# Side-chain replacements in a nanobody against a plasmid stabilization protein

The target is a plasmid stabilization protein from Gammaproteobacteria.

Target sequence: MNIVIADSARLTLLETKAYYNQEQPGLGYDFVQEFINALGRIQTQPEAWTPLSKRTRRCLMKRFPYSIIFRIQKTHNQIQIIDLMHQKRQPKTY

Starting nanobody, numbered sequentially along the chain: EVQLVESGGGLVQPGRSLTLSCAASGFTIKFKTMGWYRQAPGKQRELVAAILAGLTNYADSVKGRFTISRDNAKNSIYLQMNSLRPEDTALYYCALGEEGNLELPEGTINYWGQGTQVTVSS

A model of the two together, with the target as the first chain:
């Protein structure tokens, strides 16, 4: 399945990258690498992840306190990455 | 200065294989979204494949036949094209898109290579 990263999730990724790079040089690039590694795990076994709602699933990132929120669109043969959410704050309903 | 230089195109018979290379300079490819577009005569330019780190997307028309890859040490991406068909005949472009956009939409392409011609003819 192809992965589609929603614009809001992409912007959060870039903002979070910038945040971590300000905290420690290079840390933002480590964040991006772990995000991509997690997308690879999602792509390999899309249905192995805990449902967050009827239509969404959650993948916990390694090293960082973020969850990747996604859904599987089998009719379009794609996985949509819809959000990147900090684990201690969940202001959004999916 | 950002430069993208394609190579590896040529004339091949149907069913054969080619490997395209794109050497990048002026930036490090490791976390960039890059890919291959193609334009056949009289057709619109279309996405063939995109890569972001180890994550890949493909056009439906090439899935199972083409493989995009990268080599960070050579700062290059590649397109392995197997089981070539006459409809694969096109000018193939290397493209650099905006960060994180794995769909690699044409309107987000920051830089294009000059292209390398692939001709599949019996």
């Amino acid at each position: 399945m192809n992965i589609v990263i929603a614009d809001s999730a992409r912007l959060t990724l870039l903002e979070t990258k910038a945040y971590y790079n300000q905290e420690q040089p290079g840390l933002g690039y480590d964040f991006v690498q772990e995000f991509i590694n997690a997308l690879g795990r999602i792509q390999t076994q899309p249905e192995a992840w805990t449902p967050l709602s009827k239509r969404t699933r959650r993948c916990l990132m390694k090293r960082f306190p973020y969850s990747i929120i996604f859904r599987i669109q089998k009719t379009h043969n794609q996985i949509q990455i819809i959000d990147l959410m900090h684990q201690k704050r969940q202001p959004k309903t999916y | 200065e950002v430069q993208l230089v394609e190579s590896g195109g040529g004339l091949v018979q149907p069913g054969r294989s080619l490997t395209l290379s794109c050497a990048a300079s002026g930036f490090t490819i490791k976390f960039k979204t890059m890919g291959w577009y193609r334009q056949a005569p009289g057709k619109q330019r279309e996405l063939v494949a995109a890569i972001l780190a180890g994550l890949t997307n493909y056009a439906d028309s090439v899935k199972g036949r083409f493989t995009i890859s990268r080599d960070n040490a050579k700062n290059s991406i590649y397109l392995q094209m197997n089981s070539l068909r006459p409809e694969d005949t096109a000018l193939y472009y290397c493209a650099l898109g905006e960060e994180g956009n794995l769909e690699l939409p044409e309107g987000t392409i920051n830089y294009w290579g000059q292209g390398t011609q692939v001709t599949v003819s019996s």

All structures and binding effects described here are computed, and none is measured.

## 1. F31L and E103R

In the starting nanobody, the first baseline, F31 in CDR1 rests against target Y29, V32 and Q33, and E103 in CDR3 against target V4. Replacing them with leucine and arginine brings a large predicted loss. The model finds no reliable binding arrangement, so the lost ring and the reversed charge both remain possible causes.

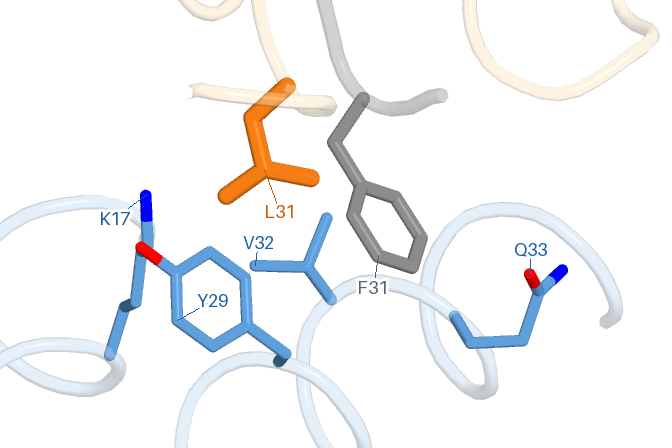
F31L on the baseline pose, with the old side chain gray, the new one orange and target K17, Y29, V32 and Q33 blue. In every panel, a dashed line is a polar contact in that particular model; the description keeps to bonds found in a majority of the models.

## 2. F31N, G54W and E103I

The same two contact residues change, along with G54 in CDR2, which grazes target I36. Computed binding falls steeply, leaving no dependable complex. Asparagine may be too polar for the site of F31, or tryptophan too large for that of glycine.

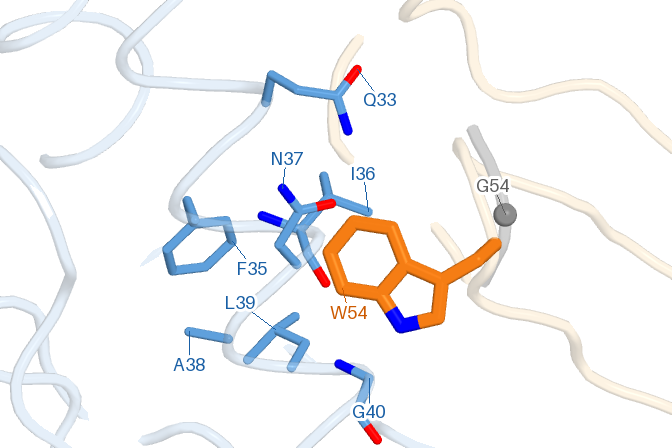
G54W on the baseline pose, near target I36, L39 and G40.

## 3. L55W, E98V and E99Y

L55 in CDR2 lies against target I3 and L39. In CDR3, E98 forms a salt bridge with target R10, while E99 pairs with K17 and touches L14. The variant scores far below the baseline and cannot be placed with confidence. Removing both acids plausibly costs charge complementarity, and tryptophan may crowd the leucine's site.

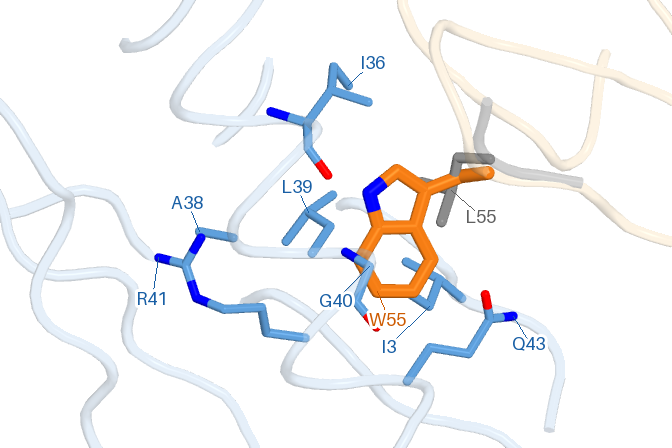
L55W on the baseline pose, near target I3, I36 and L39.

## 4. F31I, T56L and N57V

Two CDR2 residues change alongside F31: T56 brushes target Q43, and N57 touches target N2 and hydrogen-bonds to the backbone of I3. The combination is predicted to be very harmful. Its geometry is uncertain, but valine has no side-chain group for hydrogen bonding to the target strand, which may contribute.

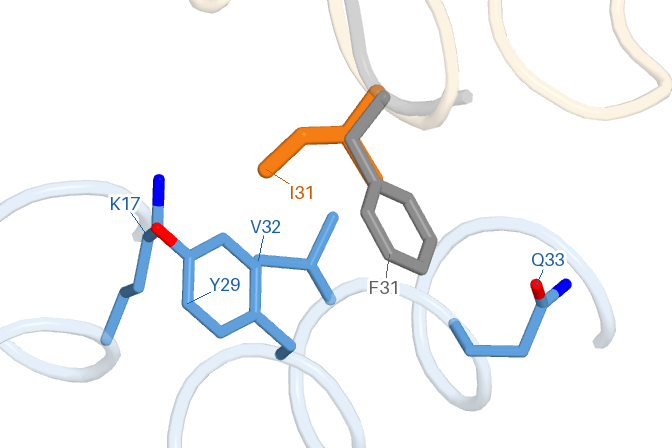
F31I on the baseline pose, facing target Y29, V32 and Q33.

## 5. E98N and G100S

These CDR3 replacements neutralize the partner of target R10 and add a side chain to G100, which lightly touches target I5 and R10. By the model, the variant is much less likely to bind. No convincing complex emerges; the loop may miss the charge, or the flexibility of glycine.

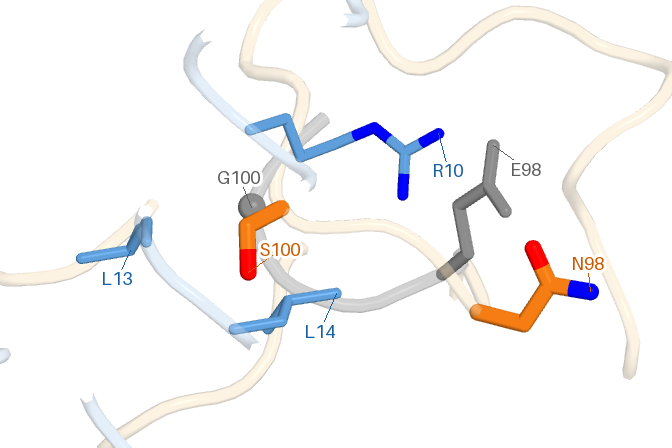
G100S and E98N on the baseline pose, near target R10, L13 and L14.

## 6. F31G and G100D

F31G removes the ring that meets target Y29, V32 and Q33, while G100D puts an acid near target I5 and R10. The predicted loss is large, with no trustworthy structure. Any attraction between aspartate and R10 seems insufficient to offset lost packing or a disturbed loop.

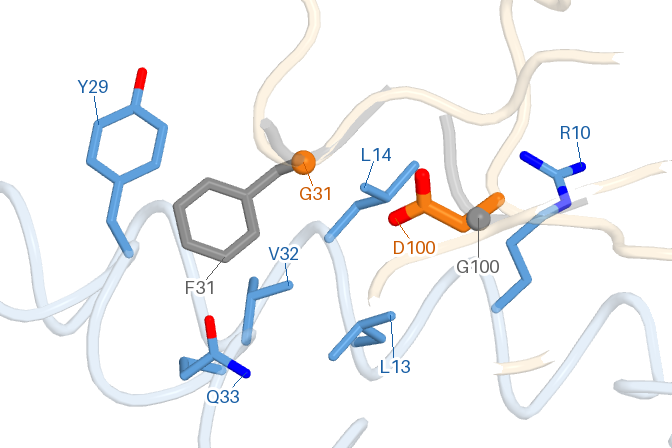
G100D and F31G on the baseline pose, with target R10, L13, Y29 and V32.

## 7. F31G and L55V

F31 again loses its ring, and L55, against target I3 and L39, shortens to valine. Computed binding goes down sharply. The model settles on no clear arrangement, perhaps because nonpolar surface is withdrawn from two contact sites at once.

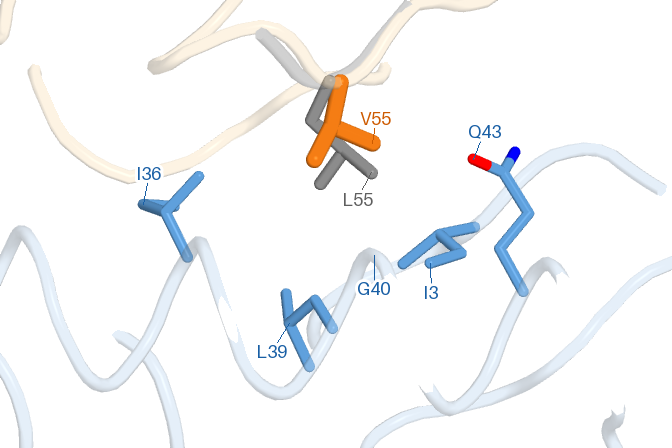
L55V on the baseline pose, beside target I3 and L39.

## 8. A53G, L55V and L102I

Here L55V accompanies replacements of A53, which rests on target I36, and CDR3 residue L102, which scarcely reaches target I3. The variant scores far above the starting design and becomes the baseline.

I102 packs against target I3 and I5, V55 keeps the leucine's partners, and G53 only skims I36. Elsewhere, F31 loses its contact with target V32, and E99 with L14. A closer fit of isoleucine to the nonpolar strand residues is a plausible reason, although no replacement is isolated. Valine at 55 is evidently acceptable in this setting, which casts suspicion on F31G in variant 7.

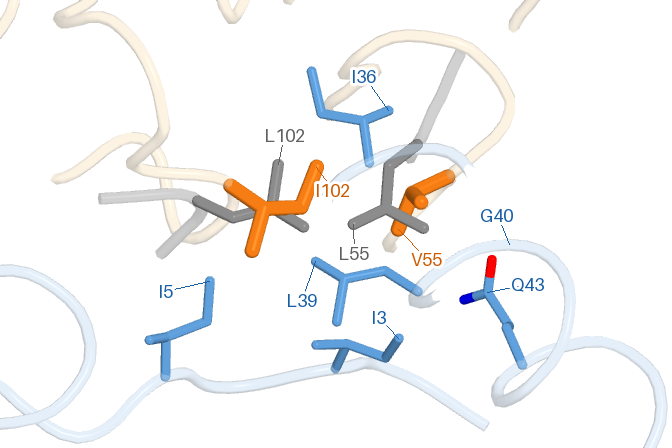
L55V and L102I with target I3, I5, I36 and L39.

## 9. E99A and G100S

E99 holds a salt bridge to target K17, and G100 sits loosely by target I5, R10 and L13. Replacing both is predicted to be strongly harmful, and no reliable contacts can be read. Alanine cannot make the ion pair, but G100S also appears in variant 5 and may share the blame.

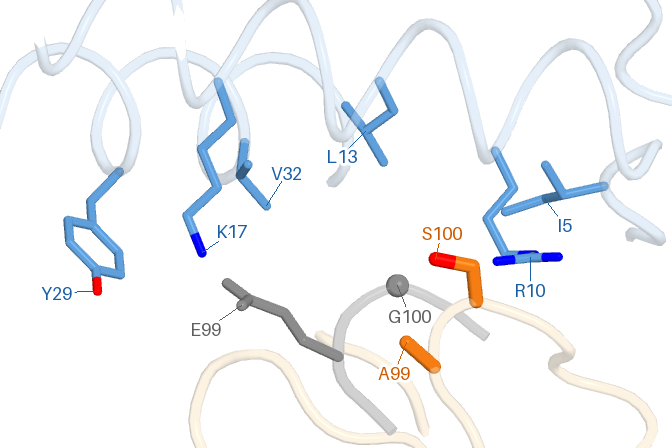
G100S and E99A near target R10, L13 and K17.

## 10. V55Q and Y58N

V55 contacts target I3 and L39, while Y58 in CDR2 hydrogen-bonds through its backbone to target N2. A large predicted loss follows, with the binding geometry unresolved. A backbone bond need not depend on the side chain, so polar glutamine between nonpolar partners is the likelier cause.

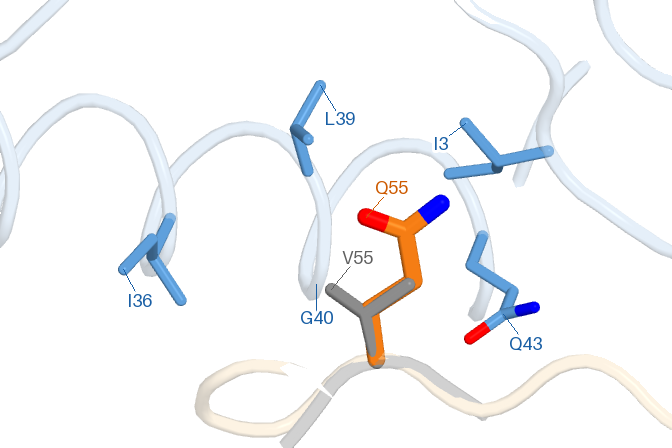
V55Q on the baseline pose, beside target I3 and L39.

## 11. F31T and N101W

F31 now touches target Y29 and Q33, and N101 in CDR3 both packs against and hydrogen-bonds to target R10. The pair of replacements is predicted to be helpful, and both carry forward.

T31 contacts target V32, Q33 and I36, and W101 lies against R10 without the former hydrogen bond. New hydrogen bonds join the G100 backbone to target R10, and E103 to the backbone of target I5. Tryptophan's broad face may suit arginine, though the shifted helix contacts could matter as much.

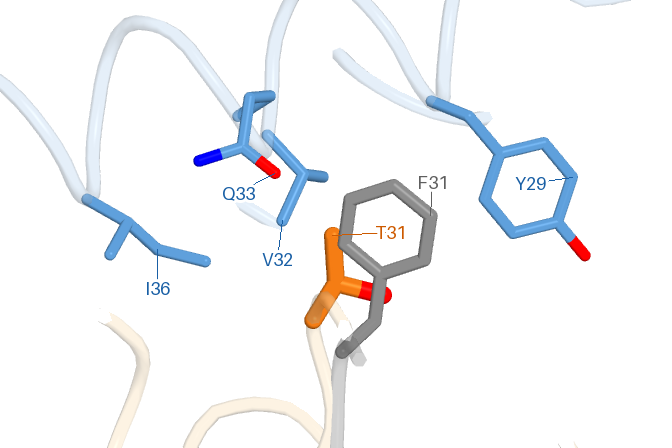
F31T facing target Y29, V32, Q33 and I36.

## 12. I102M and E103Y

I102 packs against target I3 and I5. E103 touches target V4, bonds to the I5 backbone and, in this baseline, forms a salt bridge with R10. The variant scores far lower.

M102 retains both partners, but Y103 only grazes target I3. T31 also loses target Q33, and G100 its bond to R10. The pattern points toward the missing glutamate interactions, without clearing methionine.

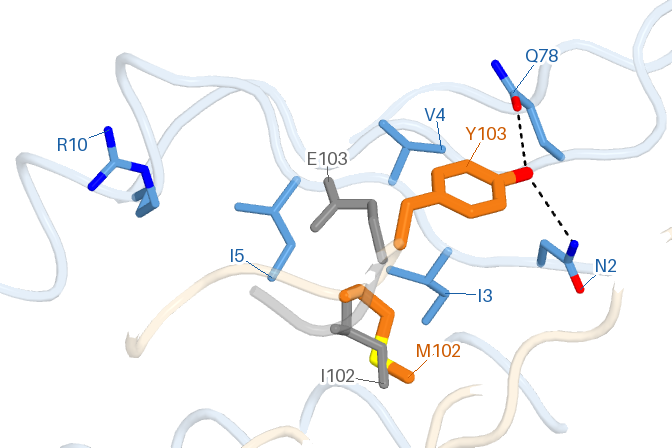
E103Y and I102M beside target I3, V4, I5 and R10.

## 13. T31L and Y58P

T31 meets target V32, Q33 and I36, and Y58 offers its backbone to target N2. With leucine and proline in their places, computed binding goes up, making this the baseline.

L31 keeps the threonine's partners and adds target Y29, P58 preserves the backbone bond, and I102 gains target L39. Leucine probably covers the helix face more fully, although proline may also help by restraining the backbone. Leucine's presence here suggests that E103R hurt variant 1, though the backgrounds differ.

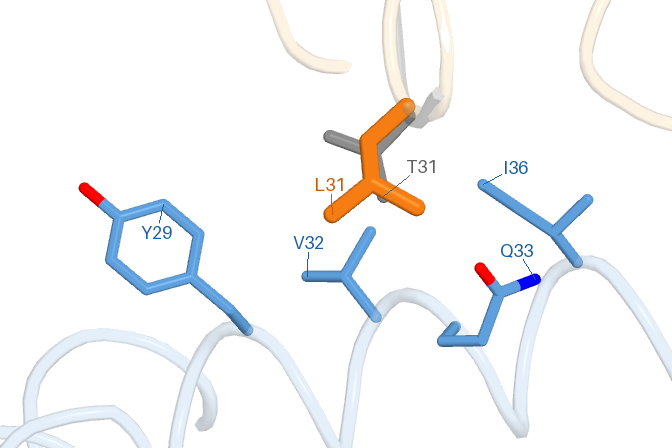
T31L facing target Y29, V32, Q33 and I36.

## 14. K30R, G100I and W101N

K30 in CDR1 just reaches target Q33, G100 skims target I5, R10, L13 and L14, and W101 rests on R10. The model rates this variant less likely to bind than the baseline.

New contacts do appear: R30 hydrogen-bonds to target Y29, I100 meets target L13, V32 and I36, and E98 pairs with R10. However, N101 hardly touches R10, L31 loses I36, and E99 no longer packs against L14 or K17. Bulk at 100 may displace its neighbors, or the tryptophan may be missed.

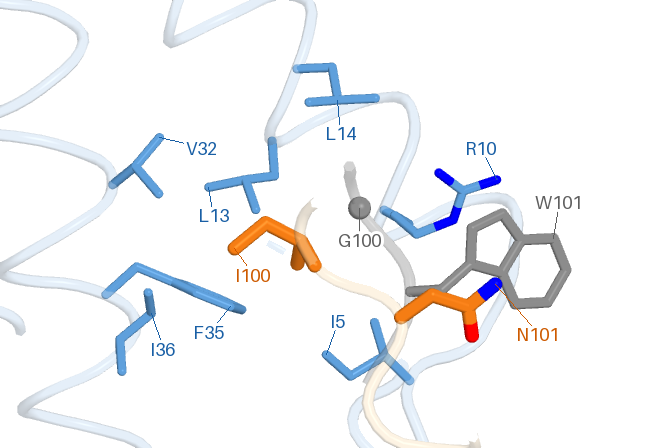
G100I and W101N near target R10, L13, V32 and I36.

## 15. K30R, G54D and P58Y

K30 lies at the fringe of target Q33, G54 lightly touches target I36 and Q43, and the P58 backbone bonds to target N2. Together the replacements are predicted to be harmless but bring no gain, so the baseline stays.

R30 hydrogen-bonds to Q33, D54 brushes Q43, and Y58 keeps the backbone bond. The apparent indifference to proline or tyrosine hints that T31L drives the gain in variant 13.

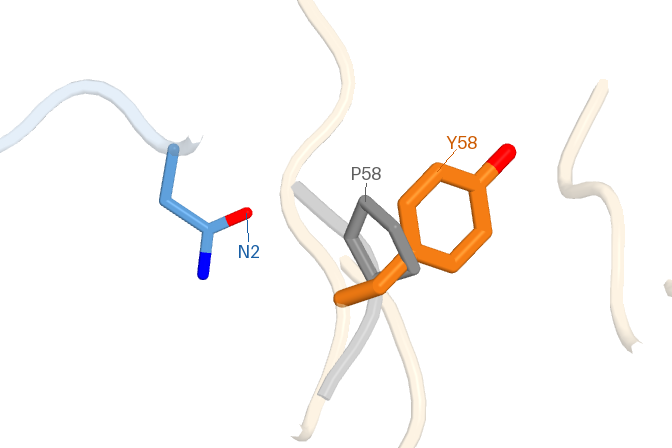
P58Y beside target N2.

## 16. E99Y and E103V

E99 lies along target L14 and K17, pairing with the lysine, while E103 touches target V4 and bonds to the I5 backbone. Computed binding drops far below the baseline, and the model yields no credible complex. Neither new side chain can reproduce its glutamate's polar interaction, which probably explains the loss.

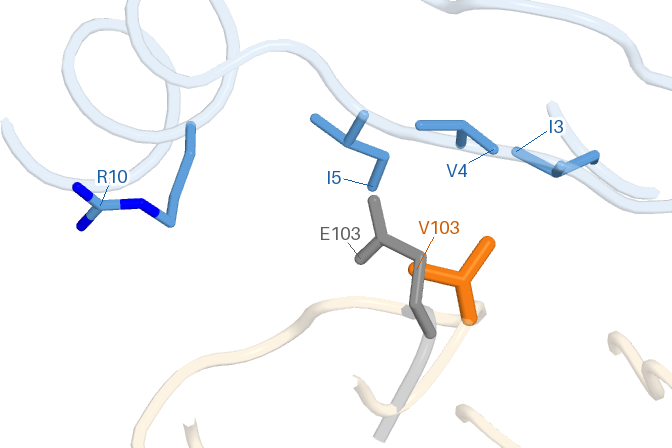
E103V on the baseline pose, near target V4, I5 and R10.

## What the predictions favor

The best design is variant 13, which scores far above the start and has a confidently modelled interface. It carries F31L, A53G, L55V, Y58P, N101W and L102I.

Final sequence: EVQLVESGGGLVQPGRSLTLSCAASGFTIKLKTMGWYRQAPGKQRELVAAILGGVTNPADSVKGRFTISRDNAKNSIYLQMNSLRPEDTALYYCALGEEGWIELPEGTINYWGQGTQVTVSS

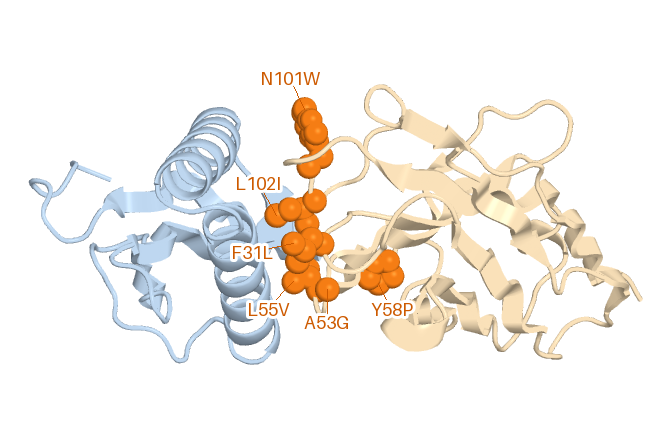
The final complex, with the target pale blue, the nanobody pale orange and side chains that differ from the start as orange spheres.

The predictions favor medium-sized aliphatic side chains on the target's nonpolar surface. Nanobody L31 and L52 cover the helix from Y29 to I36, while V55 and I102 span strand residues I3 and I5 and helix residue L39.

Around this core, they favor glutamate at 99 for target K17, tryptophan at 101 against R10, and hydrogen-bonding side chains at 57 and 103 for the strand backbone. Position 58 binds through its own backbone and accepts proline or tyrosine.

The model disfavors variants that remove E99 or E103, give G100 a side chain, strip position 31 to glycine, or make position 55 polar or very bulky. Every variant combines replacements, so each of these single-position preferences remains an inference.